Student: The target is excinuclease ABC subunit C from Roseivirga: MAYGGSVYILTNKNKTTLYTGVTSDLGARLRQHRNKAFPNSFTARYNLTVLVYMEHFSSIEEAIQREKAIKAKTRANKEKLIDSVNPNWDDLANEVLNW

The starting antibody Fv, numbered sequentially along each chain, is: VH: QVQLVQSGSELKKPGASVKVSCKASGYNFRKYLINWVRQAPGQGLEWMGWIIAFLVKPTYAQGFTGRFVFSLDTSVSTAYLQISSLKAEDTAVYYCARPMHPGYSETGGNGPFDVWGQGTTVTVSS VL: DIQMTQSPSTLSASVGDRVTITCRASQSISDKLAWYQQKPGKAPKLLIYKASSLQSGVPSRFSGSGSGTEFTLTISSLQPDDFATYYCQQDYSASSTFGQGTKLEIK

Predicted structure:
């Protein structure tokens, strides 16, 4: 089954820093974040390991366009987006990693 | 094999409640939306909404935000549709269906439904 | 909500005929259009997705075309197994909608 692309938002334990990303394989990407495969990356340096938002698209091109739209949002509007589907800001990573 | 198997037909009186089950097998239940679709006798298909394990609230189509409740039991890979205060107009076949692509998209895009349950007939009569 | 309108509502045809069913969207849905076949007492079966992509296991006599607001399903040479009701569905928005259906009957 073809997965296309995913847009996601990571945060740290204290929920002070948000990171928006896009990937063709969200599970593999989350494992990379947890294993700090890129130790000098922004997400590794700020310990952004908590997955608070995700969307999936049938094509990577759609996911890239959505990522750009989300990155253009203010912090407050990103929080509204997260709150609309994940108001407790639960870590969704375990759901994805068990996929 | 990827399957959705629904509970059996129900005969109910107006004012009663019904709970239809949809048991999934052959895939990771948590990864995919479960959609509900209604088909009244002799009528077309009507999308009712969807639910997925990792979101707090289901999404309901307009017209289905009252007496219709979607829920899940992930321990047995089963989705449920509960209809309360049944009316004669609720007489229909109710389908559960899985979209082609896993995950969630606020703007759509999980693809069409490539797996369907066999349908559950709910008949509401005096 | 995006309204999907199918035509015709009923179509009579003979085995071997070429048949075309049309689906119109109330606004552009890009290529996010699917076609289903439903036989009496059975669940719908996916035939076409993304307007023109054939689902696995579906005979090549089925084809789809279109983008934007107008879409067609074509059966190039009708077989006895093809008499059924056909539905289009948009999956462009999270609030998905179906067309009202086209019943294909034997002449």
């Amino acid at each position: 089954m073809a997965y296309g692309g995913s847009v996601y938002i990571l945060t740290n334990k204290n929920k002070t820093t948000l990171y928006t990303g896009v990937t063709s394989d969200l599970g593999a990407r989350l494992r990379q974040h947890r294993n700090k495969a890129f130790p000098n990356s922004f997400t590794a340096r700020y310990n952004l390991t908590v997955l608070v938002y995700m969307e999936h698209f049938s094509s990577i091109e759609e996911a890239i366009q959505r990522e750009k739209a989300i990155k253009a949002k203010t912090r407050a509007n990103k929080e509204k987006l997260i709150d609309s589907v994940n108001p407790n800001w639960d870590d969704l990573a375990n759901e994805v990693l068990n996929w | 094999q990827v399957q959705l198997v629904q509970s059996g037909s129900e005969l109910k009186k107006p004012g009663a409640s019904v709970k239809v089950s949809c048991k999934a097998s052959g895939y990771n239940f948590r990864k995919y939306l479960i959609n509900w679709v209604r088909q009244a006798p002799g009528q077309g298909l009507e999308w009712m909404g969807w639910i997925i394990a990792f979101l707090v609230k289901p999404t309901y189509a307009q017209g289905f935000t009252g007496r219709f409740v979607f829920s899940l039991d992930t321990s047995v890979s089963t989705a449920y549709l509960q209809i309360s205060s049944l009316k004669a107009e609720d007489t229909a076949v109710y389908y559960c269906a899985r979209p082609m692509h896993p995950g969630y998209s606020e703007t759509g895009g999980n693809g069409p439904f490539d797996v369907w349950g066999q349908g559950t007939t709910v008949t509401v009569s005096s | 909500d995006i309204q999907m309108t199918q035509s015709p509502s009923t179509l009579s045809a003979s085995v071997g005929d070429r048949v075309t069913i049309t689906c119109r969207a109330s606004q552009s849905i890009s290529d996010k259009l699917a076609w289903y076949q439903q036989k009496p007492g059975k669940a719908p079966k996916l035939l076409i997705y993304k307007a023109s992509s054939l689902q696995s296991g579906v005979p090549s006599r089925f084809s789809g075309s279109g983008s934007g607001t107008e879409f067609t399903l074509t059966i190039s040479s009708l077989q006895p197994d093809d008499f059924a009701t056909y539905y289009c569905q948009q999956d462009y928005s999270a609030s998905s909608t179906f067309g009202q259906g086209t019943k294909l009957e034997i002449k």

Tutor: All structures and binding outcomes here are computed predictions, not measurements.

Student: Is heavy-chain Phe54→Gln a tighter or a looser binder than the starting design?

Tutor: Looser, by prediction. Phe54, in CDR-H2, rests against target Met54, Glu95 and Trp99, whereas the variant cannot be placed reliably. A polar amide probably suits this largely hydrophobic patch less well.

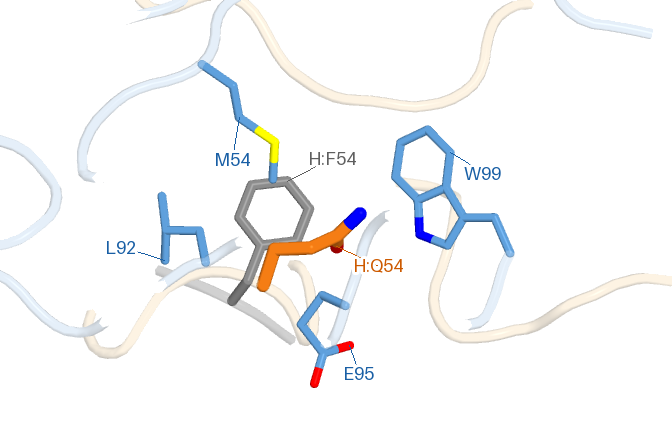
Heavy-chain Phe54→Gln, old side chain gray and new orange, with target Met54, Glu95 and Trp99 in blue. Here and below, any dashes link polar atoms that lie close in one sampled model; some don't hold up in repeat predictions, and the text doesn't count them.

Student: Does heavy-chain Leu55→Ile + Pro102→Leu improve recognition?

Tutor: No, predicted recognition worsens. Leu55 meets target Val85, and Pro102, in CDR-H3, meets target Tyr3. The new contacts are uncertain. Losing proline might loosen the loop, but either change could be responsible.

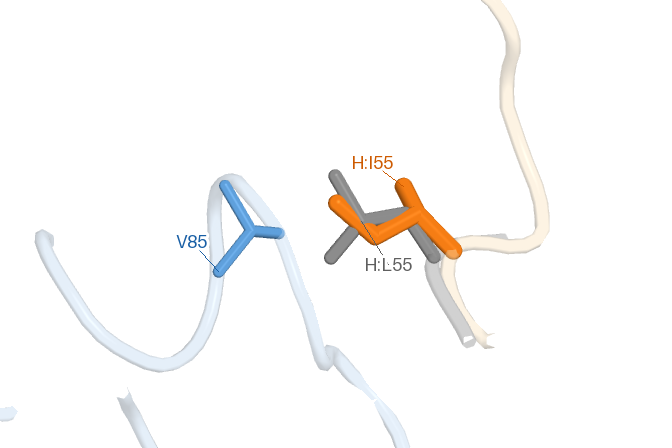
Heavy-chain Leu55→Ile near target Val85, overlaid on the earlier design's pose.

Student: Should I prioritize heavy-chain His101→Gln?

Tutor: Yes, predicted binding rises, making this the running best. Histidine lies against target Ser58; glutamine contacts target Tyr3 and His56, hydrogen-bonding to His56 and the Tyr3 backbone. Its flexible amide seems to reach these partners better. Heavy-chain Tyr104 and Ser105 also gain hydrogen bonds to the target's Met54 backbone and Glu55, respectively, though some packing on target Trp99 and Val85 goes.

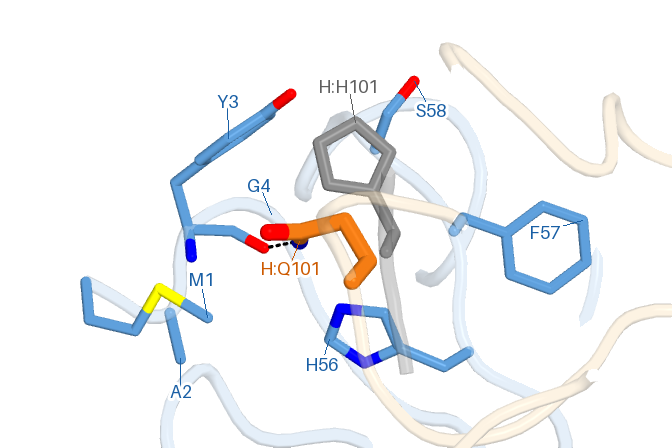
Heavy-chain His101→Gln with target Tyr3, His56 and Ser58.

Student: Which way does binding move with heavy-chain Met100→Ile + Thr107→Glu?

Tutor: Downward, in the model. Met100 only grazes target Tyr3, and Thr107 skims target Glu55, Phe57 and Arg66. Glutamate might repel Glu55, but the variant has no dependable structure, and neither change is isolated.

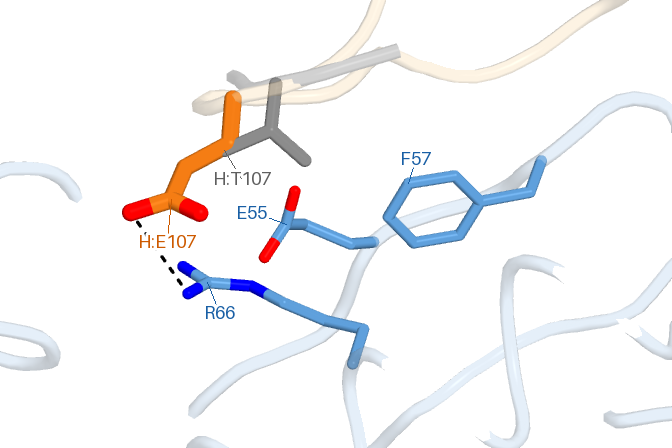
Heavy-chain Thr107→Glu with target Glu55, Phe57 and Arg66.

Student: Would heavy-chain Tyr32→Leu + Ser105→Pro leave binding unaffected?

Tutor: No, predicted binding drops sharply. Tyr32, in CDR-H1, has no consistent target contact, while Ser105 hydrogen-bonds to target Glu55 and touches Phe57. Proline removes the hydroxyl and constrains the backbone, a plausible cost, though the new arrangement is unresolved and Leu32 may contribute.

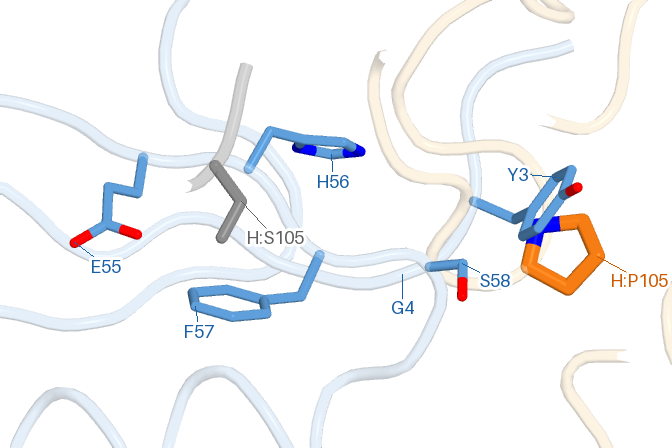
Heavy-chain Ser105→Pro near target Glu55 and Phe57, overlaid on the earlier design's pose.

Student: Is heavy-chain Phe54→Met tighter or looser than the running best?

Tutor: Neither; predicted affinity is about the same, so phenylalanine stays. Methionine preserves the packing against target Met54 and Glu95. Together with the glutamine result, this suggests that hydrophobic bulk matters more than an aromatic ring.

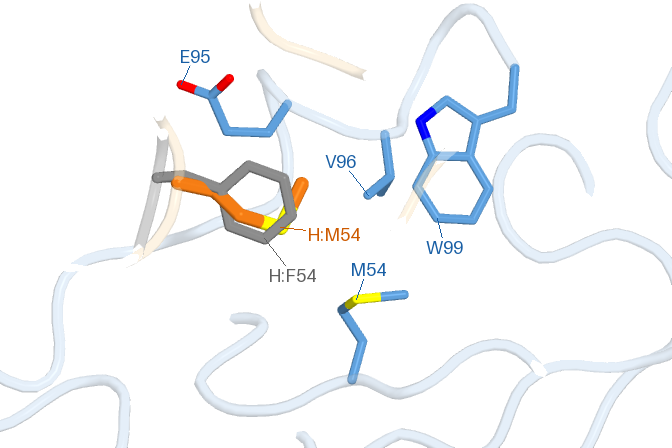
Heavy-chain Phe54→Met with target Met54, Glu95 and Trp99.

Student: Does heavy-chain Leu55→Ile + Lys57→Arg improve recognition?

Tutor: Yes, predicted recognition improves, and both changes carry forward. Isoleucine keeps leucine's contact with target Val85, while arginine brushes target Ser84, where lysine had no steady partner. Between them, heavy-chain Val56 gains packing against Val85, so CDR-H2 may sit more snugly. Neither change earns the credit alone, but Ile55 appears tolerable, which casts suspicion on Pro102→Leu in the earlier pair.

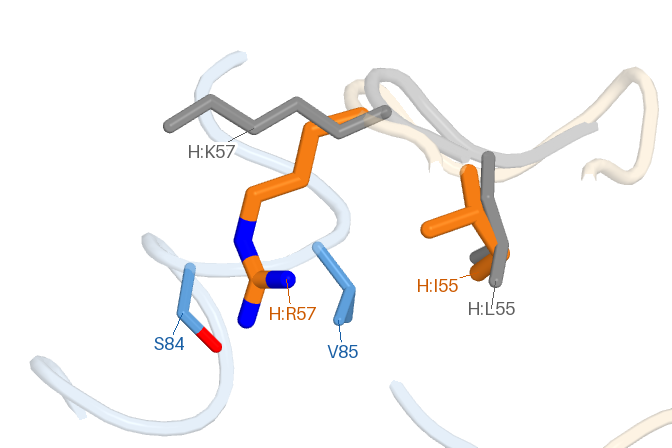
Heavy-chain Leu55→Ile + Lys57→Arg with target Ser84 and Val85.

Student: Should I prioritize heavy-chain Tyr104→Phe?

Tutor: No, predicted binding falls steeply. Tyr104 lies along a target strand, contacting Met54 and Glu55, hydrogen-bonding to the Met54 backbone and pairing backbones with His56. The variant finds no convincing placement. Phenylalanine lacks only the hydroxyl, so that group probably anchors the loop.

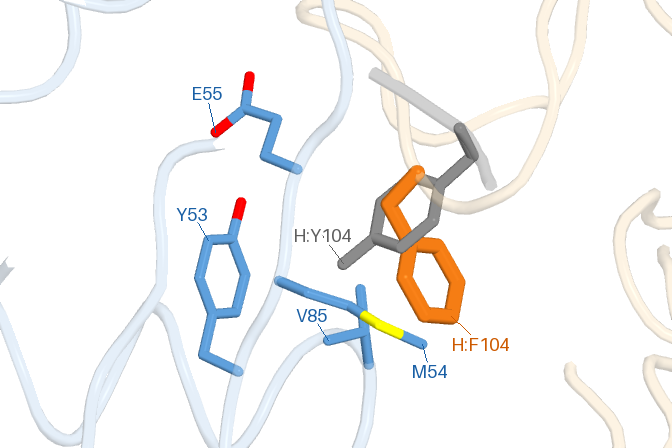
Heavy-chain Tyr104→Phe with target Tyr53, Met54 and Glu55.

Student: Which direction does heavy-chain Gly108→Asn take binding?

Tutor: Far downward, by prediction. Glycine hardly reaches target Phe57; asparagine presses against it and hydrogen-bonds to target Glu62. However, heavy-chain Gln101 loses its bond to the target Tyr3 backbone, and heavy-chain Val56 loses its packing on target Val85. Accommodating a side chain may distort CDR-H3, outweighing the local gains.

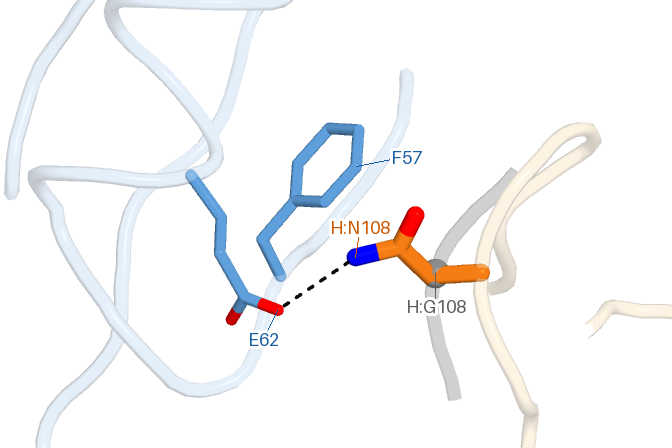
Heavy-chain Gly108→Asn with target Phe57 and Glu62.

Student: Would light-chain Tyr49→Asn leave binding unaffected?

Tutor: No, binding is expected to drop. This framework tyrosine leans on target Tyr3. Asparagine loses that contact, as does neighboring light-chain Lys50, which may explain the decline.

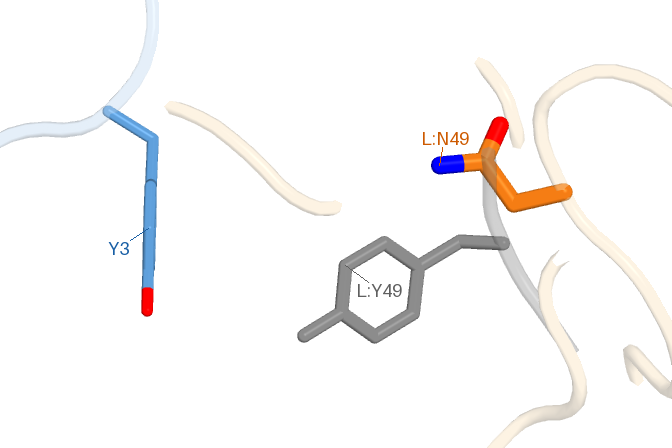
Light-chain Tyr49→Asn with target Tyr3.

Student: Is heavy-chain Glu106→Ile tighter or looser?

Tutor: Tighter, in the model, and it becomes the running best. Both residues hydrogen-bond through their backbone to target Glu55. In the starting design, glutamate formed a salt bridge with target Arg66 but also sat near the negative Glu55, so isoleucine may relieve repulsion. Heavy-chain Thr107 gains a hydrogen bond to Glu55, although heavy-chain Gln101 lets go of target Tyr3.

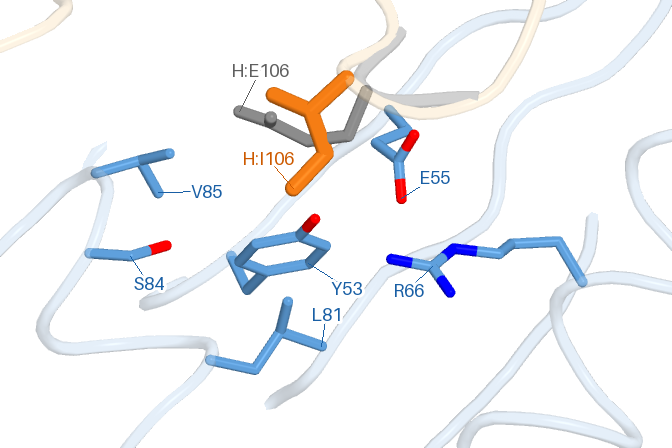
Heavy-chain Glu106→Ile with target Tyr53, Glu55, Arg66 and Val85.

Student: Does heavy-chain Arg30→Ile + Thr107→Trp improve recognition?

Tutor: No, computed recognition worsens. Arg30, in CDR-H1, forms a salt bridge with target Glu95, which isoleucine scarcely reaches. Tryptophan adds packing on target Phe57 but gives up threonine's side-chain hydrogen bond to target Glu55. Either polar loss could outweigh the added packing.

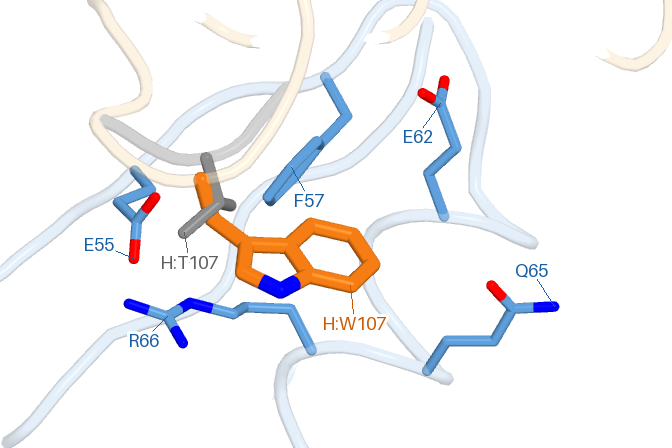
Heavy-chain Thr107→Trp with target Glu55, Phe57 and Arg66.

Student: Should I prioritize heavy-chain Tyr104→His + Ile106→Asp?

Tutor: No, predicted binding falls a long way, and the new contacts cannot be trusted. Histidine may miss tyrosine's bond to the target Met54 backbone, while aspartate returns negative charge near target Glu55. Both ideas fit earlier variants, but their shares are unknown.

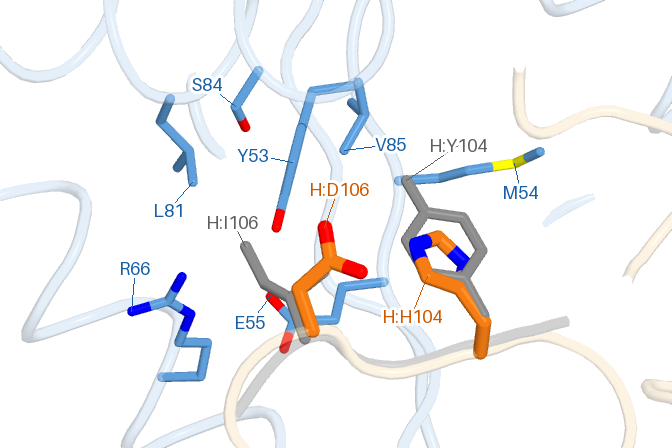
Heavy-chain Tyr104→His + Ile106→Asp with target Met54, Glu55 and Arg66.

Student: Which way does binding go with heavy-chain Ile106→Pro?

Tutor: Sharply downward, by prediction. Proline nestles against target Tyr53, Glu55 and Val85, but has no backbone NH to donate. The backbone hydrogen bonds from heavy-chain positions 106 and 107 to Glu55 disappear, and they apparently matter more than the new packing.

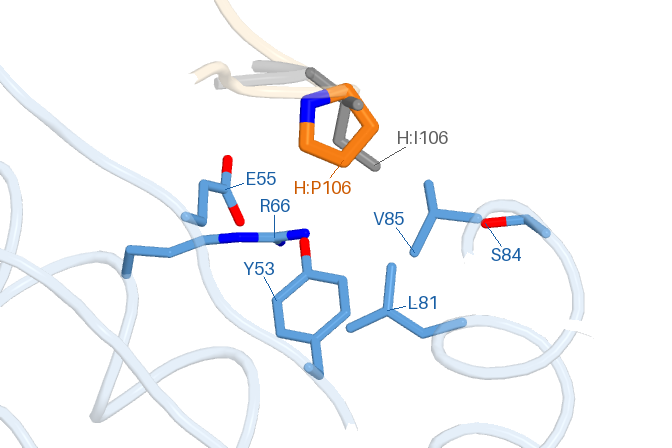
Heavy-chain Ile106→Pro with target Tyr53, Glu55 and Val85.

Student: Would light-chain Tyr49→Asp leave binding unaffected?

Tutor: Yes, predicted binding is essentially unchanged, and tyrosine stays. In this running best, Tyr49 no longer contacts the target consistently, and neither does aspartate. The earlier asparagine penalty may therefore have depended on the contact with target Tyr3 present then.

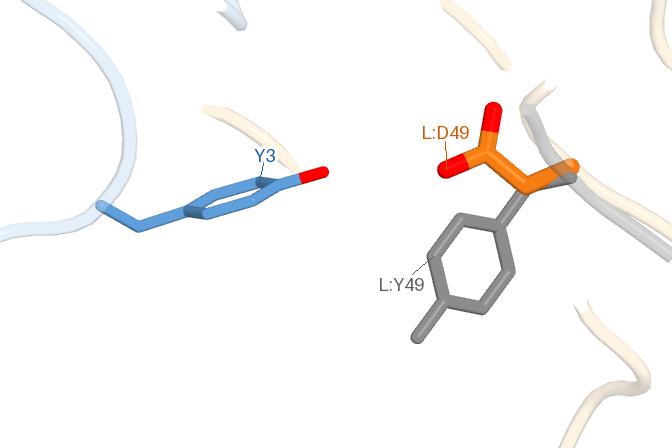
Light-chain Tyr49→Asp with target Tyr3.

Student: Is heavy-chain Gly103→Asp tighter or looser?

Tutor: Much looser, by prediction. Glycine only lightly touches target His56 and Trp99, and the variant's placement is unclear, so contacts do not explain the loss. The loop may need glycine's small size or flexibility.

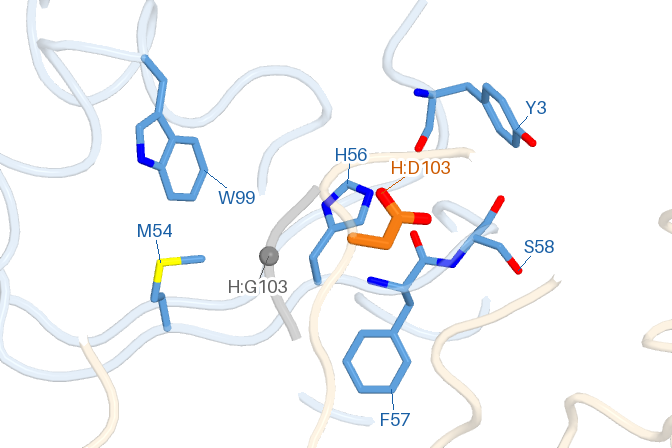
Heavy-chain Gly103→Asp near target His56 and Trp99, overlaid on the earlier design's pose.

Student: Which design is best overall?

Tutor: The one with heavy-chain Leu55→Ile + Lys57→Arg + His101→Gln + Glu106→Ile. It is predicted to bind far better than the start, with moderate confidence in its interface. Its sequence is: VH: QVQLVQSGSELKKPGASVKVSCKASGYNFRKYLINWVRQAPGQGLEWMGWIIAFIVRPTYAQGFTGRFVFSLDTSVSTAYLQISSLKAEDTAVYYCARPMQPGYSITGGNGPFDVWGQGTTVTVSS VL: DIQMTQSPSTLSASVGDRVTITCRASQSISDKLAWYQQKPGKAPKLLIYKASSLQSGVPSRFSGSGSGTEFTLTISSLQPDDFATYYCQQDYSASSTFGQGTKLEIK

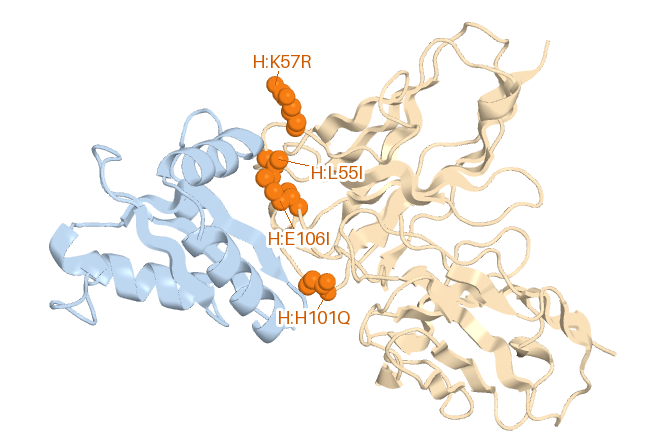
The final complex, target pale blue and binder pale orange, with side chains that differ from the start as orange spheres.

Student: What does this target want from a binder?

Tutor: The predictions favor a CDR-H3 that hydrogen-bonds along the target strand from Met54 to Phe57. That means heavy-chain Gln101, Tyr104 with its hydroxyl, small polar Ser105 and Thr107, and an uncharged residue with a free backbone NH at 106.

Around this, they favor hydrophobic heavy-chain residues at 54 to 56, facing target Met54, Trp99, Val85 and Pro87, with heavy-chain Ile55 and Arg57 taken together. The best design also keeps salt bridges from heavy-chain Arg30 to target Glu95 and from light-chain Lys32 to target Glu62, the latter untested.

In the heavy chain, they disfavor a polar amide at 54, negative charge near target Glu55, proline at 106 and possibly 105, and larger residues replacing Gly103 or Gly108. Extra packing does not appear to repay the loss of the loop's hydrogen bonds to that strand.